# Designing a minibinder for ribosomal protein bL9

The target is large ribosomal subunit protein bL9 from Buchnera aphidicola.

Target sequence: MKVILLHALEKLGKKGQLITVKNGYARNYLIPLEKALLATSENIKIFEKKRLFEEQQEAKKIDYANSRIKAIKLIGAIIFFMKSSKKRKIFGSIGVKDISKQLISLGLLIKKNEIKLPNGLLHYLGSHTVLFTPYKNISTEFKVVILSK

Starting binder: QDLEEAFKEALDFLEKNGASEEIKEVLREQYERYKKNVDDFLSTKSKARYFKLFQKQLKLIVEAVKEQQ

Backbone model:
Amino acid sequence: MKVILLHALEKLGKKGQLITVKNGYARNYLIPLEKALLATSENIKIFEKKRLFEEQQEAKKIDYANSRIKAIKLIGAIIFFMKSSKKRKIFGSIGVKDISKQLISLGLLIKKNEIKLPNGLLHYLGSHTVLFTPYKNISTEFKVVILSK
Amino acid sequence: QDLEEAFKEALDFLEKNGASEEIKEVLREQYERYKKNVDDFLSTKSKARYFKLFQKQLKLIVEAVKEQQ
Repeated sequence: MKVILLHALEKLGKKGQLITVKNGYARNYLIPLEKALLATSENIKIFEKKRLFEEQQEAKKIDYANSRIKAIKLIGAIIFFMKSSKKRKIFGSIGVKDISKQLISLGLLIKKNEIKLPNGLLHYLGSHTVLFTPYKNISTEFKVVILSK
Repeated sequence: QDLEEAFKEALDFLEKNGASEEIKEVLREQYERYKKNVDDFLSTKSKARYFKLFQKQLKLIVEAVKEQQ
């Protein structure tokens, strides 16, 4: 009997995989417990329609992420004024919270977890490269410039 | 108000108020970046939105210089 898995099952397959199993296993276990669907032509069509819908939703998320990257690239840099020492070390530090707050004040919808500091908190005057990752595997660099007060 | 005029007004303010060359160079780089990128990536509505973002950034720089005085 052919069935479509509704979620990943160890030793059987991945979500959405069409597999062949013994009829009793399908009828008495997989189907009644909602672990699989009978692979009828109707059920295959329903599953494909759901998969296409999910692909369309994923594409929309990617397009939105790319539009946010375009906004970050247009801004180019975020500017902070900090008191500093003789050796250009600032008093205090600039972190993800500070950067996200400035981006939000410029009218961008930014979450703290979307900003990454590859070298940790910023402690020195000058230009620093920071990462913006609005979605998985989609990221861009932008600059944080710290100027002396 | 066009982008070039807003930039020149902000730069003139910074010069008259003794802002560092570093601050002025940051302003120039930001203007050049907006000018370079805005036409390549944006519809007319998007251009107006990003012009407003540039104006907000100019205001932030100007206010920071005022607070140092």

All structures and binding effects described here are computed, and none has been measured.

## Binder helix 3 and the target's L106

Q: What happens when the binder takes L53I and L60T, both in helix 3?

A: The pair is predicted to be helpful and is carried forward. Binder L53 lies against target I75 and L106, while I53 keeps only L106. The smaller T60 leaves target L106 and just grazes F81. Elsewhere, binder R49 and K56 gain hydrogen bonds to the backbone of target G107 and S105, and binder I61 reaches target F81, although binder F41 loses target K70. The helix may settle more favorably, but neither replacement can be credited alone.

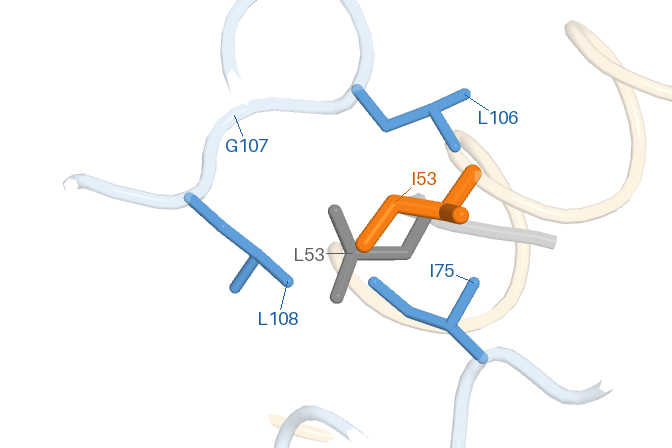
L53I beside target I75, L106, G107 and L108, with the old side chain gray, the new one orange and the target's residues blue. The close-ups each come from a single predicted structure, whose polar contacts are dashed; the discussion ignores those that don't recur across predictions.

Q: How do K56T and Q57Y in the same helix fare?

A: They are predicted to be harmful, so the best design so far stands. Binder Y57 keeps glutamine's contact with target L106 and adds packing and a backbone hydrogen bond at target A77. However, the short T56 loses lysine's bond to target S105, and binder I61 leaves target F81. These losses may outweigh the gains.

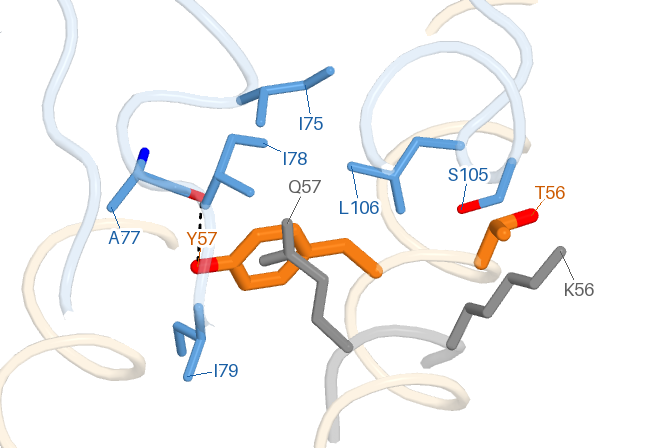
Q57Y and K56T near target A77, S105 and L106.

Q: What about combining E22R in helix 2 with Q57K?

A: This variant is predicted to be very harmful and is dropped. Binder E22 forms a salt bridge with target R88 and touches L147, while binder Q57 rests on target L106. After the replacements, the binder has no reliable modelled position. Added positive charge plausibly suits this lysine-rich target poorly, especially opposite its R88.

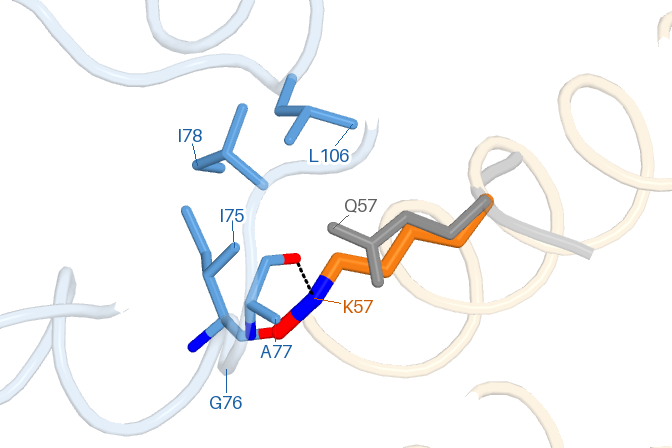
Q57K near target I75, A77 and L106.

## Binder helix 2 and the target's L74 and I75

Q: What does N37V do in helix 2?

A: On its own it is predicted to be helpful, and it joins the best design so far. Both asparagine and valine touch target L74. The gain probably comes from chemistry, since a small hydrocarbon side chain suits a leucine neighbor better than a polar amide does.

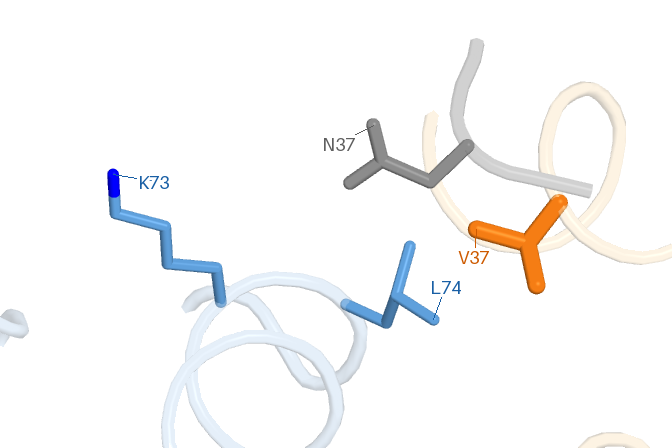
N37V beside target K73 and L74.

Q: How does the binder respond to Y34I with I53L?

A: The combination is predicted to be severely harmful and is set aside. In the best design so far, binder Y34 lies against target I75 and hydrogen-bonds to its backbone, and binder I53 touches target I75 and L106. The variant cannot be placed with confidence. Isoleucine lacks a side-chain hydrogen-bonding group, which may matter at 34, but the change at 53 could also contribute.

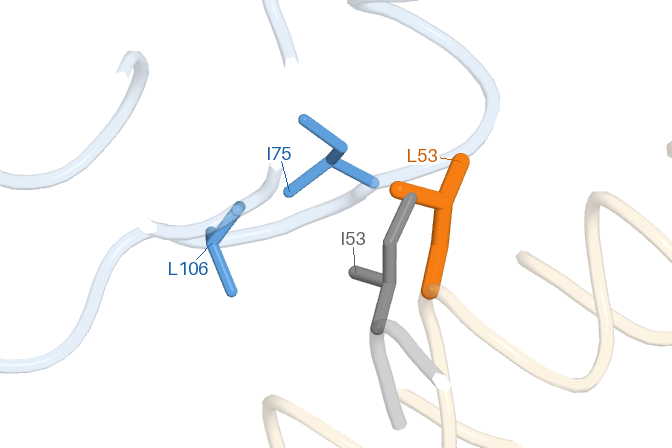
I53L beside target I75 and L106.

Q: And if Y34K is paired with F41R, in the binder's loop?

A: That is predicted to be harmful and is not kept. Binder K34 preserves both of tyrosine's interactions with target I75, and neither residue at 41 makes lasting contact. Binder I53, however, loses target L106. That loss or the two added positive charges could be responsible.

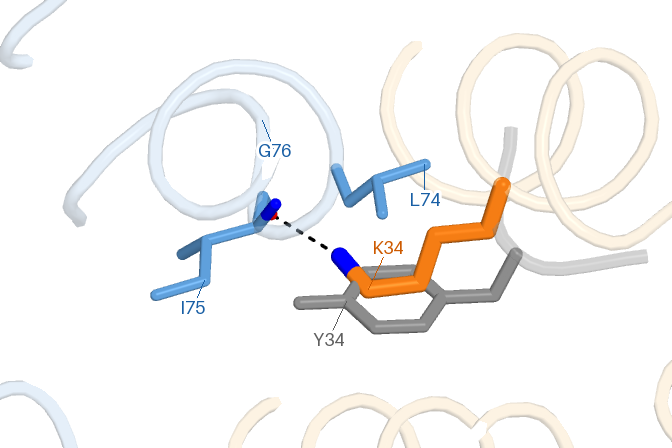
Y34K beside target L74, I75 and G76.

## The hydrophobic patch and its polar edges

Q: What follows from I53Y and Q68L in helix 3?

A: They are predicted to be strongly harmful and are discarded. Binder I53 sits against target I75 and L106, while binder Q68 bonds to the backbone of target S148 and touches K149. No dependable binding position remains. Tyrosine may be too bulky at 53, and leucine cannot make the side-chain hydrogen bond at 68.

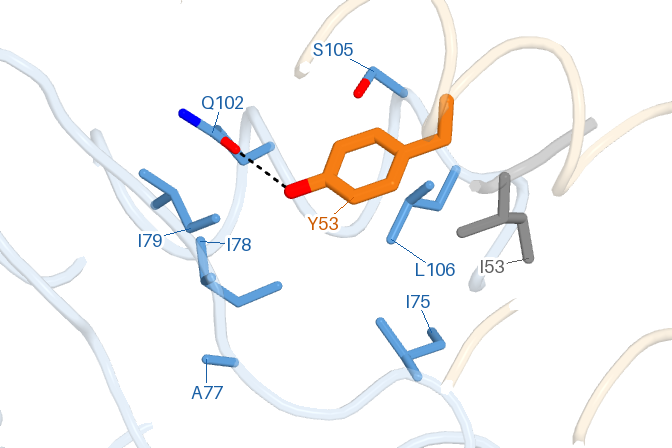
I53Y among target I75, I79, Q102 and L106.

Q: How do E22D and Q57R compare with the best design so far?

A: This pair is predicted to be very harmful, so it is left behind. Binder E22 touches target L147 and binder Q57 now bonds to the backbone of target A77, but the variant has no trustworthy placement. Aspartate keeps the charge with less reach, while arginine adds bulk and positive charge. As with E22R and Q57K, the two positions' effects cannot be separated.

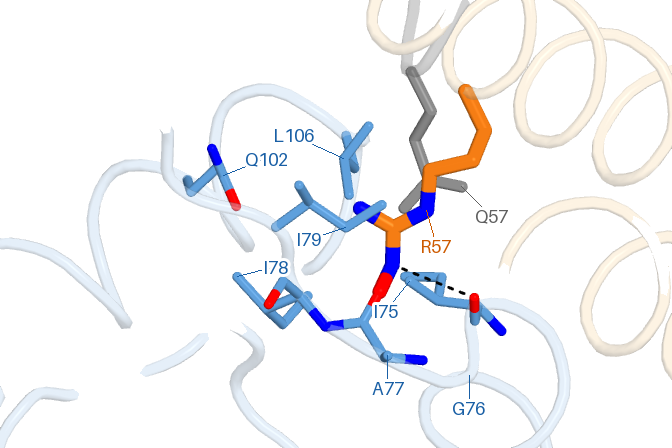
Q57R near target I75, A77, I79 and L106.

Q: What is the effect of V37F together with R49E in helix 3?

A: The variant is predicted to be highly harmful and is not adopted. Binder V37 rests on target L74, and binder R49 only brushes target G107 and L108. With both replaced, the binding position becomes uncertain. A phenyl ring may overfill the space that valine occupies, though the charge reversal may also cost something.

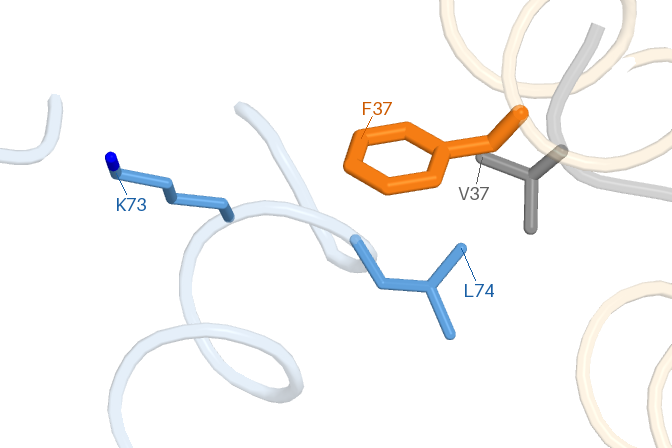
V37F beside target K73 and L74.

Q: What about R33N in helix 2 with R49Q?

A: Together they are predicted to be harmful, and both arginines stay. Binder R33 bonds to the backbone of target K73 and lies against G76. Binder N33 bonds to the backbones of target K73 and L74 but gives up G76. Binder Q49 makes no lasting contact, and binder I53 loses target L106. An extra hydrogen bond apparently does not make up for the lost packing.

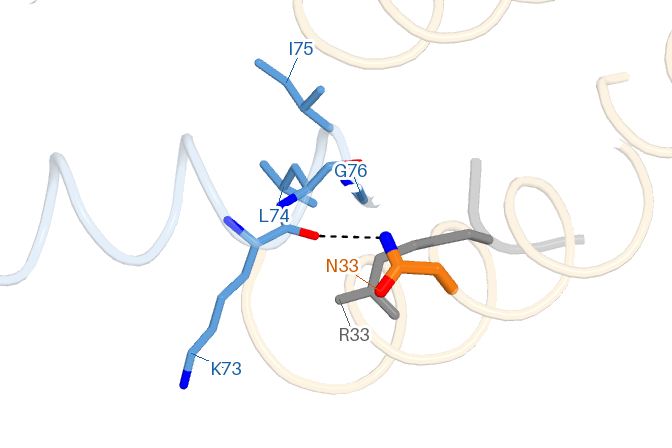
R33N beside target K73, L74, I75 and G76.

Q: How does I53L fare alongside Y34F?

A: This pairing is predicted to be severely harmful and is dropped. Neither the old bond from binder 34 to target I75 nor the packing of binder 53 can be followed, because the complex is too uncertain. Phenylalanine, like isoleucine, lacks the hydrogen-bonding group that tyrosine and lysine offer. Yet both of these nonpolar replacements come with I53L, so the cause remains open.

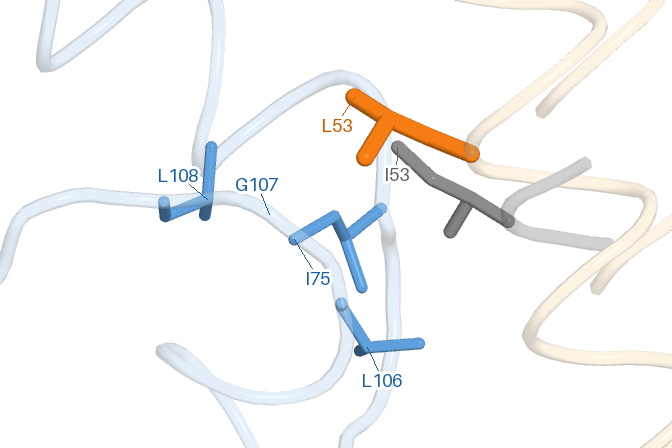
I53L near target I75, L106, G107 and L108.

Q: What happens with F41N and R49E?

A: They are predicted to be harmful and are not retained. Binder position 41 has no lasting target contact before or after, and binder E49 loses arginine's faint touch on target G107 and L108. These contacts explain little. Since R49E still allows a modelled position here, V37F is the likelier cause of the earlier, larger setback.

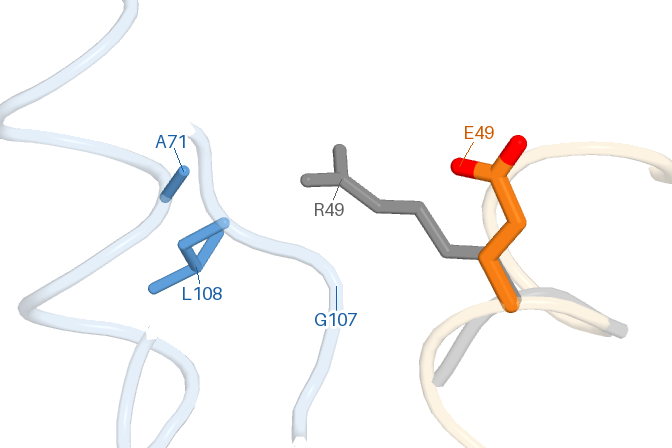
R49E near target A71, G107 and L108.

## Around the target's F81 and A77

Q: What does A64G in helix 3 do by itself?

A: It is predicted to be harmless, with no clear gain, so the best design so far keeps alanine. Without the methyl group, binder 64 only skims target F81. Meanwhile, binder I23 gains target L147 and binder Q57 gains target L106, perhaps balancing the loss.

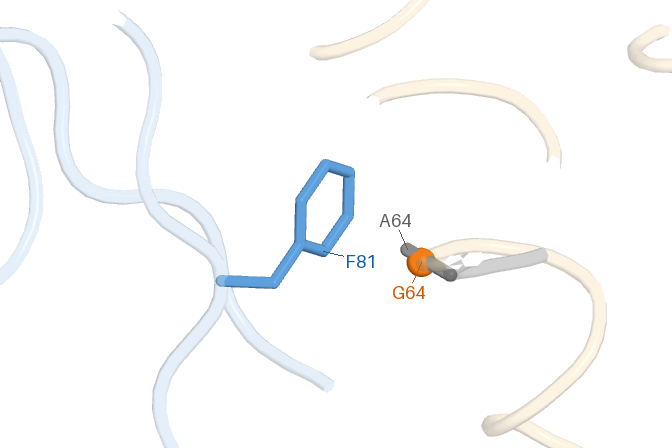
A64G beside target F81.

Q: And A64M with Y50H, also in helix 3?

A: This variant is predicted to be very harmful and is discarded. Binder M64 keeps alanine's contact with target F81 and also reaches K149, but the smaller, more polar H50 loses most of tyrosine's packing on target L74. Poorer cover of that leucine, or crowding at 64, could explain the result.

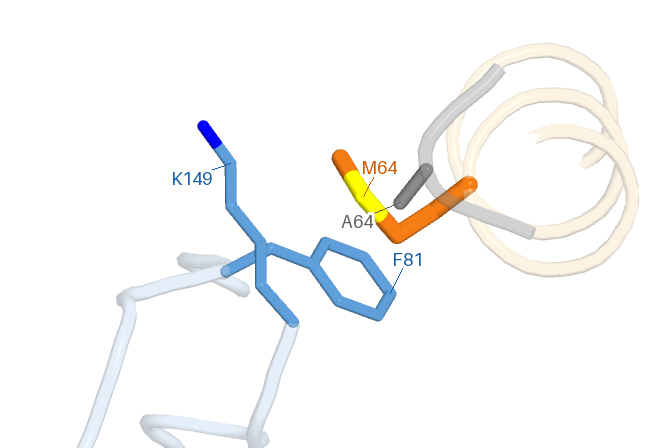
A64M beside target F81 and K149.

Q: How does the binder take R33M and Q68L?

A: They are predicted to be strongly harmful and are not kept. Binder R33 and Q68 bond to the backbone of target K73 and S148, respectively. Neither new side chain can do so, and no convincing binding position emerges. Both variants containing Q68L fare very poorly, which casts suspicion on it without isolating it.

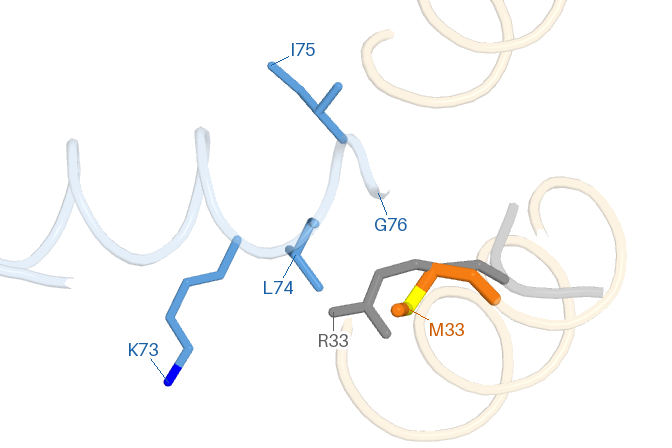
R33M beside target K73, L74, I75 and G76.

Q: What results from Q30L in helix 2 combined with A64G?

A: The pair is predicted to be helpful and is carried forward. Binder Q30 bonds to the backbones of target I75 and A77, whereas L30 has no lasting contact. Binder Y34 also lets go of target I75. Binder G64 again skims target F81, with the same gains at target L147 and L106 as before. Because A64G alone makes little difference, Q30L appears to supply the benefit, at least in this combination. The contacts do not explain why.

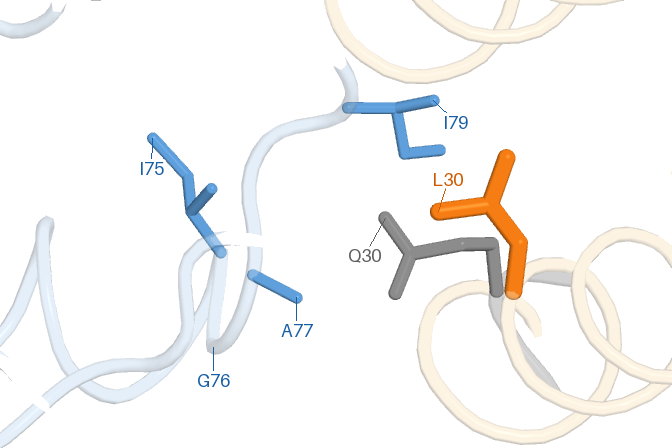
Q30L near target I75, G76, A77 and I79.

## The whole interface

The best design overall carries Q30L, N37V, L53I, L60T and A64G, and is predicted to bind far better than the starting binder, with a confidently modelled interface.

Final binder: QDLEEAFKEALDFLEKNGASEEIKEVLRELYERYKKVVDDFLSTKSKARYFKIFQKQLKTIVEGVKEQQ

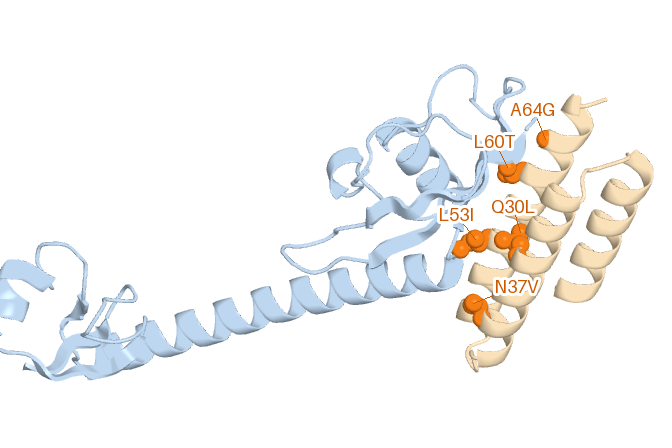
The final complex, with the target pale blue, the binder pale orange and the side chains that differ from the start as orange spheres.

The predictions favor closely fitting, mostly hydrophobic side chains over the target's nonpolar surface. Binder V37, F41 and Y50 cover target L74, and binder I53 meets target I75 and L106. Binder I23, V26, T60 and I61 share target I79, F81 and L147. Small residues suit binder 37 and 64, and leucine is favored at 30 alongside G64.

Around that surface, the predictions favor keeping long polar side chains. Binder R33, K56, Q57 and Q68 bond to the backbone of target K73, S105, A77 and S148, respectively, while binder E22 and E67 pair with target R88 and K149.

Judging from paired replacements, the predictions disfavor aromatic bulk at binder 37 or 53, positive charge at 22 or 57, and nonpolar side chains at 33 or 68. They also discourage replacing binder Y34, Y50 or R49, or returning to leucine at 53.